# Mutating a nanobody against a MIP18 family-like domain-containing protein

The target, a MIP18 family-like domain-containing protein, is represented by this sequence: MVTVDEVTRELEKVVDPEIGLPITEMHLVDEIDIKEDGILFIRYHLTAPFCPPIFAEDIGMNIRQLTSKLDGVKKVTVILHGHALANEINQRVNPDYTPPPSP

The binder is a nanobody (VHH) that starts as: QVQLVESGGGLVQAGGSLRLSCAASGSIDSDNYMGWYRQAPGKERELVAAIYSDGFTFYADSVKGRFTISRDNAKNTVYLQMNSLKPEDTAVYYCNFINIYYTGLLRKLDNYWGKGTPVTVSS

This is the structural model for those sequences.
Amino acid sequence: MVTVDEVTRELEKVVDPEIGLPITEMHLVDEIDIKEDGILFIRYHLTAPFCPPIFAEDIGMNIRQLTSKLDGVKKVTVILHGHALANEINQRVNPDYTPPPSP
Amino acid sequence: QVQLVESGGGLVQAGGSLRLSCAASGSIDSDNYMGWYRQAPGKERELVAAIYSDGFTFYADSVKGRFTISRDNAKNTVYLQMNSLKPEDTAVYYCNFINIYYTGLLRKLDNYWGKGTPVTVSS
Repeated sequence: MVTVDEVTRELEKVVDPEIGLPITEMHLVDEIDIKEDGILFIRYHLTAPFCPPIFAEDIGMNIRQLTSKLDGVKKVTVILHGHALANEINQRVNPDYTPPPSP
Repeated sequence: QVQLVESGGGLVQAGGSLRLSCAASGSIDSDNYMGWYRQAPGKERELVAAIYSDGFTFYADSVKGRFTISRDNAKNTVYLQMNSLKPEDTAVYYCNFINIYYTGLLRKLDNYWGKGTPVTVSS
């Protein structure tokens, strides 16, 4: 079973592309939830209210990519919260995310 | 290296329309992001709209329903159709281009900005 320490070591490799510091040092990771069946949920936020959506997505994509390679992990869901475009960003980061219908 | 050429700005009366263009040239990756940001005097630069090479879009709430972003992948050119313009839309509009690539498992961004094109909306 994957451990919080193993997940955290991967998260230390993820940097904010605008600031250049690890997201763990910036305290951007709000929740790491590890289920017994190898399902991992990670929630994060951003420090800048005007953060371009591509930078927010980059963080989420790297979280998902790196943690998905850990032994014992079957699925990772990475959720950005507190951003005006969070739904759209979460759609791009998570392959099975169901977006709202477009008109 | 990527070069950006912006065009289409100018002076327009409230209620009018403008179309901005930005052509990217140079080392263009197949996975990329293009967008428009704006900065009014005394304010911070803010997102207007963005579009990925696969067609996925973002819009600021303040422009939804009035502005449309589109792209021509063959020309590596992004367009911003600005309708129902308001004096509050007055700003310098900047083209943004980002190549998206990987080094191993890490996703990386190669970020470029245009010089900006002024848009003035008179009452």

Residues are numbered sequentially along each chain, without an antibody numbering scheme. All structures and binding outcomes here are computed, and none has been checked by experiment.

## The site

In the starting model, the nanobody gathers around a hydrophobic stretch of the target, Pro52 to Phe55. Its framework residues Tyr37 and Leu47 rest on target Pro52 and Pro53, respectively, while all three of its complementarity-determining regions (CDRs) converge on target Ile54.

The surroundings are more polar. On one side, CDR2 meets target Glu57, Glu88 and Arg92. On the other, CDR3 follows the target helix that runs from Glu57 to Lys69. Each design below mutates the incumbent, the best design so far, and is compared with it.

## Design 1: p.Tyr52Gln

The CDR2 mutation p.Tyr52Gln is predicted to leave binding about the same. The original tyrosine lies against target Ile54, Glu57 and Arg92 and hydrogen-bonds to Glu57. Glutamine hydrogen-bonds to both Glu57 and Arg92 but gives up the packing. Binder Phe58 also loses target Ile89 and Arg92, and binder Ile100 loses target Ile54. The polar gain may offset these losses. The starting design remains the incumbent.

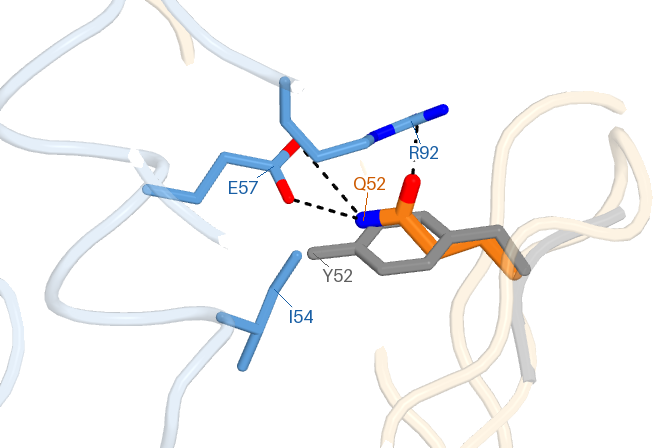
The mutation p.Tyr52Gln, with the old side chain in gray, the new one in orange, and target Ile54, Glu57 and Arg92 in blue. Dashes in these pictures mark polar contacts in a single prediction; the text goes by what most predictions agree on, which may be fewer bonds.

## Design 2: p.Tyr52Trp

With p.Tyr52Trp, predicted binding is again essentially unchanged. Tryptophan, like tyrosine, combines an aromatic surface with a hydrogen-bond donor. It preserves the tyrosine's contacts and reaches target Pro53 too, but binder Phe58 comes off target Arg92. The trade appears even, and the mutation is not kept.

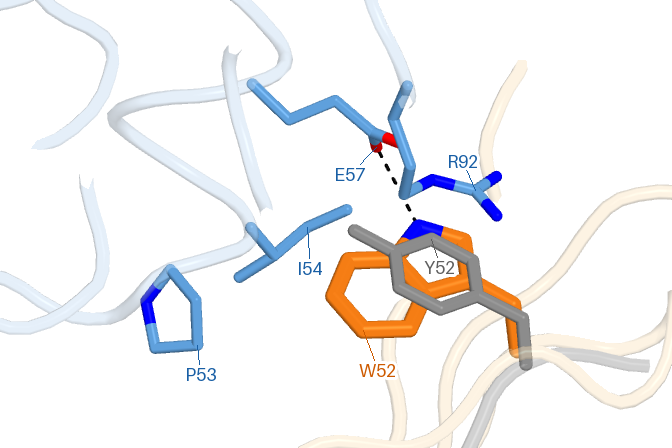
The mutation p.Tyr52Trp beside target Pro53, Ile54, Glu57 and Arg92.

## Design 3: p.Tyr52Asp

Introducing p.Tyr52Asp is predicted to diminish binding greatly. The nanobody can no longer be placed reliably on the target, so its new contacts are unknown. Aspartate probably cannot replace the ring's cover over target Ile54, and its negative charge would sit near target Glu57. Tyrosine stays.

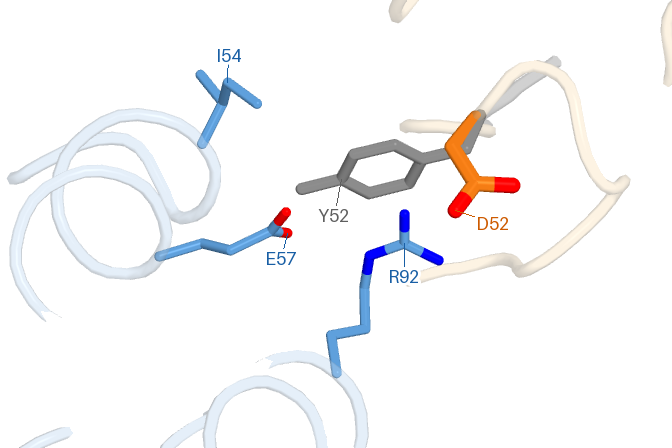
The p.Tyr52Asp variant overlaid on the earlier design's pose, with target Ile54, Glu57 and Arg92.

## Design 4: p.Leu106Tyr

In CDR3, p.Leu106Tyr is predicted to boost binding. Leucine rests against target Asn62 and Leu66. Tyrosine keeps both, extends to target Val14 and hydrogen-bonds to the backbone of target Val15. Its long, polar-tipped side chain thus links the helix to a neighbouring loop.

That reach seems to outweigh the costs: binder Leu105 leaves target Leu66, and binder Arg107 loses its salt bridge to target Asp58. This design becomes the incumbent, carrying Tyr106 forward.

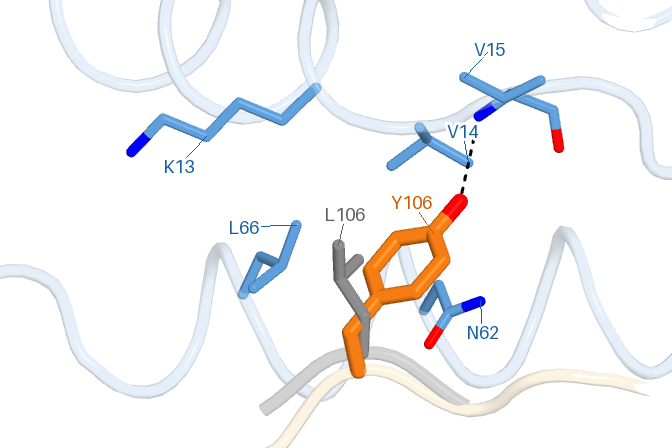
The mutation p.Leu106Tyr among target Lys13, Val14, Val15, Asn62 and Leu66.

## Design 5: p.Tyr106Arg

At the same position, p.Tyr106Arg is predicted to diminish binding sharply. Arginine only grazes target Lys13, Val15 and Asn62, reproducing neither the ring's packing nor its hydrogen bond. Length alone appears insufficient, and a positive charge near target Lys13 may be unfavorable. The incumbent stands.

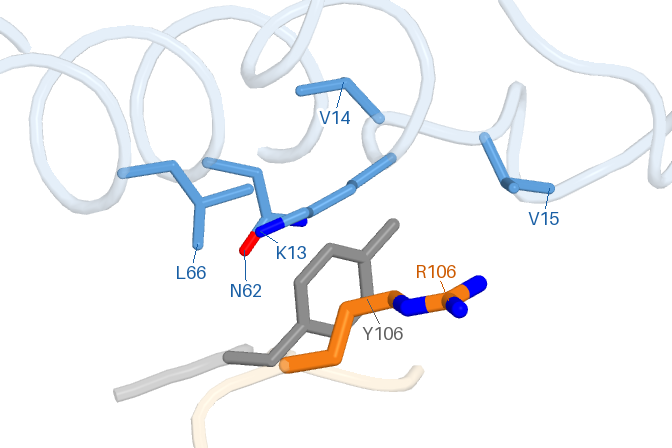
The mutation p.Tyr106Arg with target Lys13, Val14, Val15, Asn62 and Leu66.

## Design 6: p.Tyr33Pro

The CDR1 mutation p.Tyr33Pro greatly diminishes predicted binding and is discarded. Proline touches target Ile54 as tyrosine does, but the nanobody shifts. Binder Leu47 gains target Leu85, binder Ile98 gains target Pro52, and binder Arg107 recovers its salt bridge to target Asp58.

Meanwhile, binder Tyr106 loses target Val14, Asn62 and the hydrogen bond to Val15. Proline's constrained backbone and smaller size may reseat the nanobody, showing how a mutation in one loop can cost contacts in another.

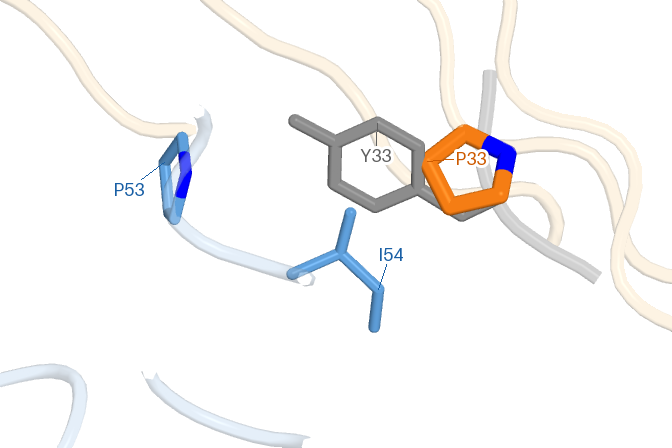
The mutation p.Tyr33Pro near target Pro53 and Ile54.

## Design 7: p.Arg107Lys

Binding is predicted to diminish severely with p.Arg107Lys. This CDR3 arginine lies along target Glu57 and Met61, forms a salt bridge with Glu57 and makes a backbone hydrogen bond to target Asn62. The lysine variant has no dependable binding geometry despite retaining the charge, suggesting that arginine's reach and broad, flat guanidinium group matter. Arginine is retained.

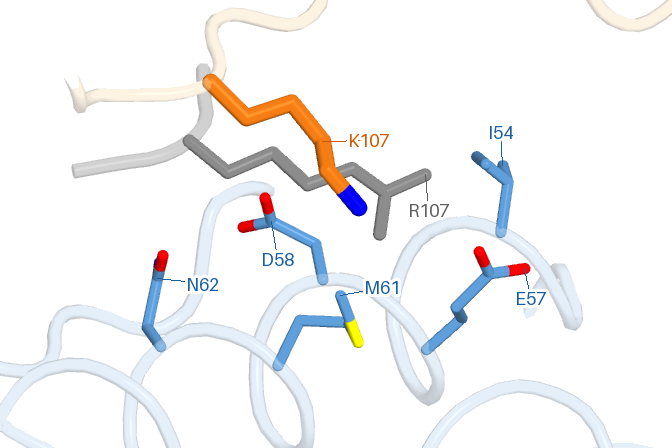
The mutation p.Arg107Lys facing target Ile54, Glu57, Asp58, Met61 and Asn62.

## Design 8: p.Arg107Gly

The mutation p.Arg107Gly is predicted to diminish binding greatly as well, leaving the nanobody's placement uncertain. Glycine could in principle keep the backbone hydrogen bond, but it offers no side chain to target Glu57 or Met61 and may loosen CDR3. The incumbent is unchanged.

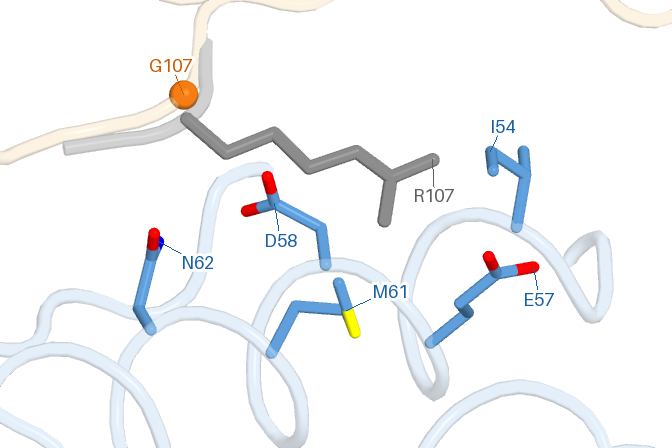
The mutation p.Arg107Gly with target Ile54, Glu57, Asp58, Met61 and Asn62.

## Design 9: p.Tyr106Ala

With p.Tyr106Ala, predicted binding diminishes steeply. Alanine merely brushes target Asn62, and the tyrosine's contacts with target Val14, Val15 and Leu66 disappear. Because alanine trims the side chain without adding charge, this suggests that the ring and its hydroxyl contribute directly. Tyrosine stays.

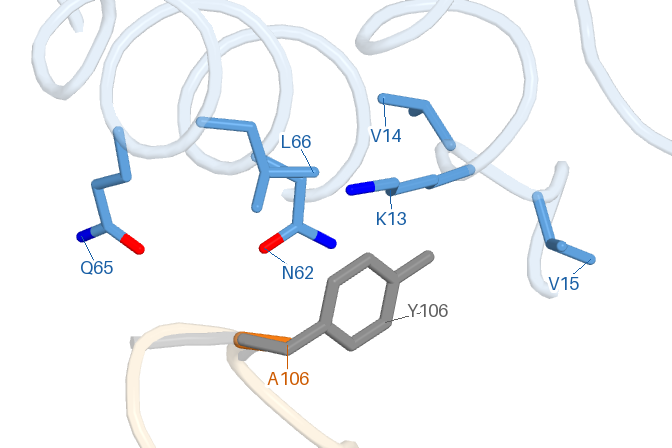
The mutation p.Tyr106Ala among target Lys13, Val14, Val15, Asn62, Gln65 and Leu66.

## Design 10: p.Tyr59Trp

In CDR2, p.Tyr59Trp is predicted to boost binding. Old and new side chains alike make only glancing contact with target Leu85, and binder Glu44 loses its contact with target Phe50. These contacts do not explain the gain. The design becomes the incumbent, carrying both Trp59 and Tyr106.

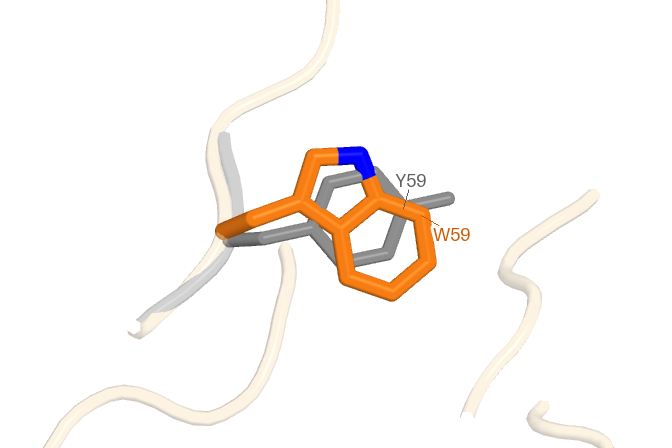
The mutation p.Tyr59Trp, with no target residue close enough to be drawn.

## Design 11: p.Leu109Tyr

The CDR3 mutation p.Leu109Tyr is predicted to diminish binding drastically. Leucine nestles among target Pro17, Ile54, Phe55 and Asp58, whereas the tyrosine variant yields no trustworthy arrangement. This mostly hydrophobic recess may lack room for a rigid ring and hydroxyl, so leucine stays. The same substitution is favored at binder position 106, which shows how much the surroundings matter.

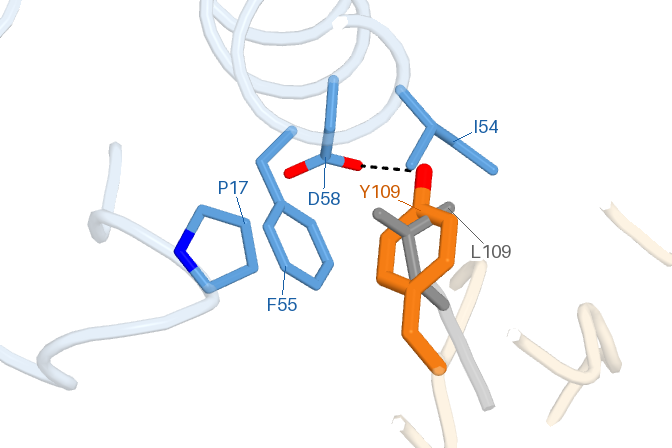
The mutation p.Leu109Tyr beside target Pro17, Ile54, Phe55 and Asp58.

## Design 12: p.Phe56Pro

Introducing p.Phe56Pro into CDR2 strongly diminishes predicted binding. Phenylalanine lies against target Glu88 and Arg92, whose side chains offer packing surface despite their charges. Proline scarcely reaches Arg92. Binder Phe58 also loses that arginine, and binder Leu105 loses the incumbent's backbone hydrogen bond to target Gln65. Either the missing ring or an altered loop shape could be responsible. The mutation is dropped.

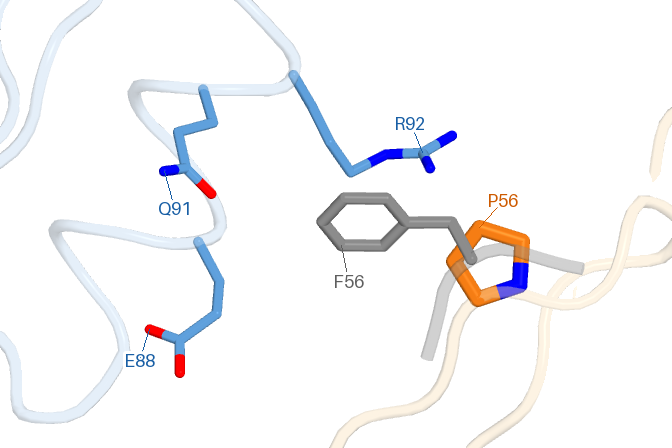
The mutation p.Phe56Pro near target Glu88, Gln91 and Arg92.

## Design 13: p.Ile100Met

In CDR3, p.Ile100Met is predicted to diminish binding. Both side chains contact target Ile54, and the losses appear elsewhere: binder Leu105 gives up its hydrogen bond to target Gln65, and binder Arg107 comes off target Met61. Branched isoleucine may brace the loop better than flexible methionine does. The incumbent holds.

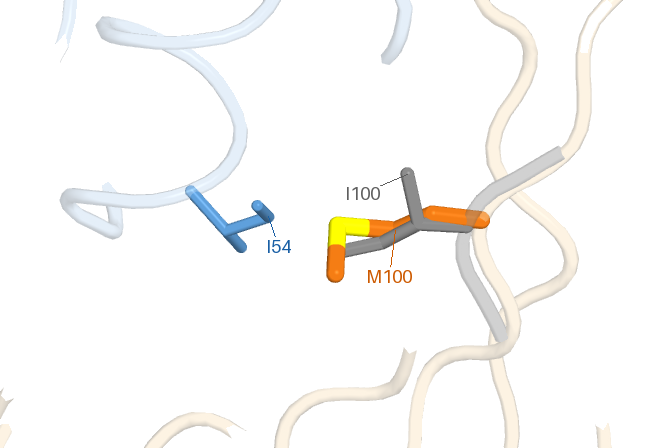
The mutation p.Ile100Met next to target Ile54.

## Design 14: p.Tyr106Glu

For p.Tyr106Glu, the prediction is greatly diminished binding. Glutamate makes no lasting contact with the target. Its carboxylate probably prefers water to the surface of target Val14 and Leu66, and it cannot donate a hydrogen bond as tyrosine can. It is not carried forward.

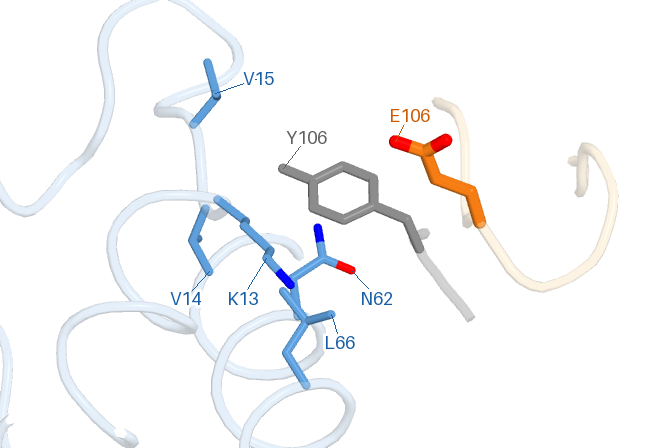
The mutation p.Tyr106Glu with target Lys13, Val14, Val15, Asn62 and Leu66.

## Design 15: p.Tyr106His

The mutation p.Tyr106His is predicted to diminish binding, though less severely than glutamate does. Histidine retains target Leu66 but misses Val14, Val15 and Asn62, and binder Leu105 loses its hydrogen bond to target Gln65. The smaller aromatic ring seems to provide some packing without the full reach. Tyrosine remains.

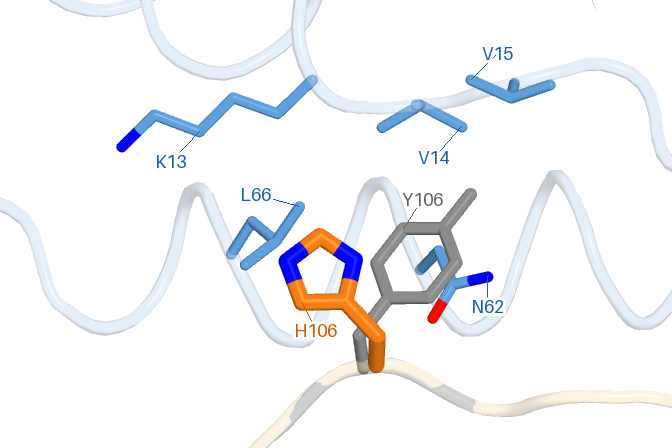
The mutation p.Tyr106His among target Lys13, Val14, Val15, Asn62 and Leu66.

## Design 16: p.Tyr52Lys

With p.Tyr52Lys, binding is predicted to diminish sharply, and no reliable complex emerges. Lysine might pair with target Glu57, but it removes the ring from target Ile54 and would bring positive charge near target Arg92. Since aspartate also fares poorly while glutamine and tryptophan are tolerated, this position seems to prefer a neutral hydrogen-bond donor. The incumbent stands.

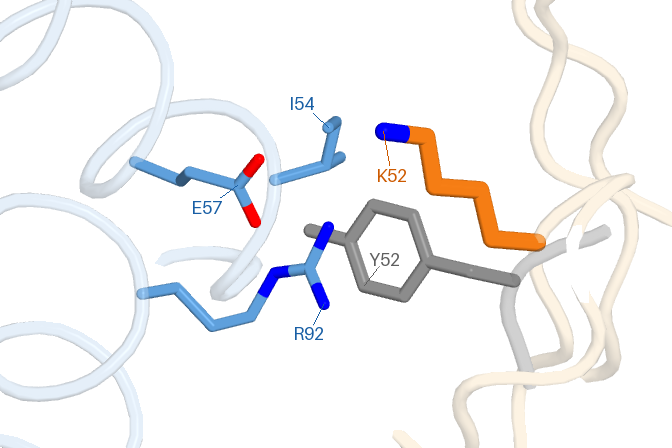
The mutation p.Tyr52Lys beside target Ile54, Glu57 and Arg92.

## The resulting nanobody

The best design overall is design 10, which combines p.Tyr59Trp and p.Leu106Tyr. It is predicted to bind better than the starting nanobody, with moderate confidence in the modelled interface.

Its sequence is: QVQLVESGGGLVQAGGSLRLSCAASGSIDSDNYMGWYRQAPGKERELVAAIYSDGFTFWADSVKGRFTISRDNAKNTVYLQMNSLKPEDTAVYYCNFINIYYTGLYRKLDNYWGKGTPVTVSS

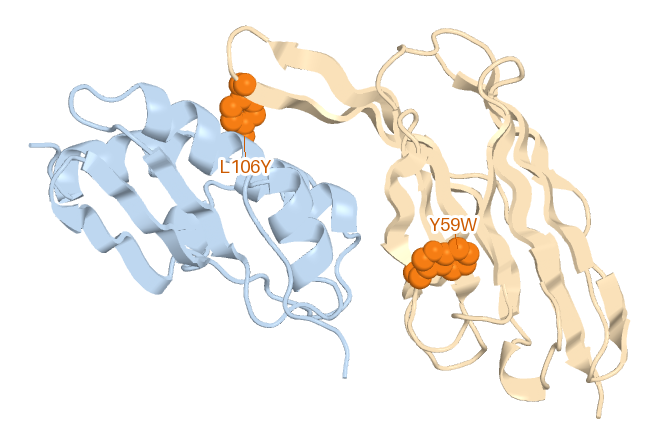
The whole final complex, with the target in pale blue, the binder in pale orange, and the side chains from p.Tyr59Trp and p.Leu106Tyr as orange spheres.

## What this target wants from a binder

The predictions favor hydrophobic cover around target Ile54, supplied by binder Tyr33, Tyr52, Ile98, Ile100 and Leu109. Shape appears important here, with isoleucine preferred over methionine at 100 and leucine over tyrosine at 109. Binder Tyr37 and Leu47 cover the adjacent target prolines, and binder Asn111 meets target Phe55, although no mutation tests these contacts.

In CDR3, the models favor tyrosine at 106, spanning from target Asn62 and Leu66 to the backbone of Val15, and arginine at 107, against target Glu57 and Met61. In CDR2, they favor a neutral hydrogen-bond donor at 52 and phenylalanine over proline at 56, while the untested binder Asp54 and Phe58 also engage target Arg92. Tryptophan is preferred at binder position 59 for reasons the contacts do not reveal.

The predictions argue against charge at binder position 52, small or charged side chains at 106, proline at 33 or 56, and glycine or even the similarly charged lysine at 107. Although this site is rich in charged residues, the favored side chains appear to be those that match its local shape and hydrogen-bonding geometry.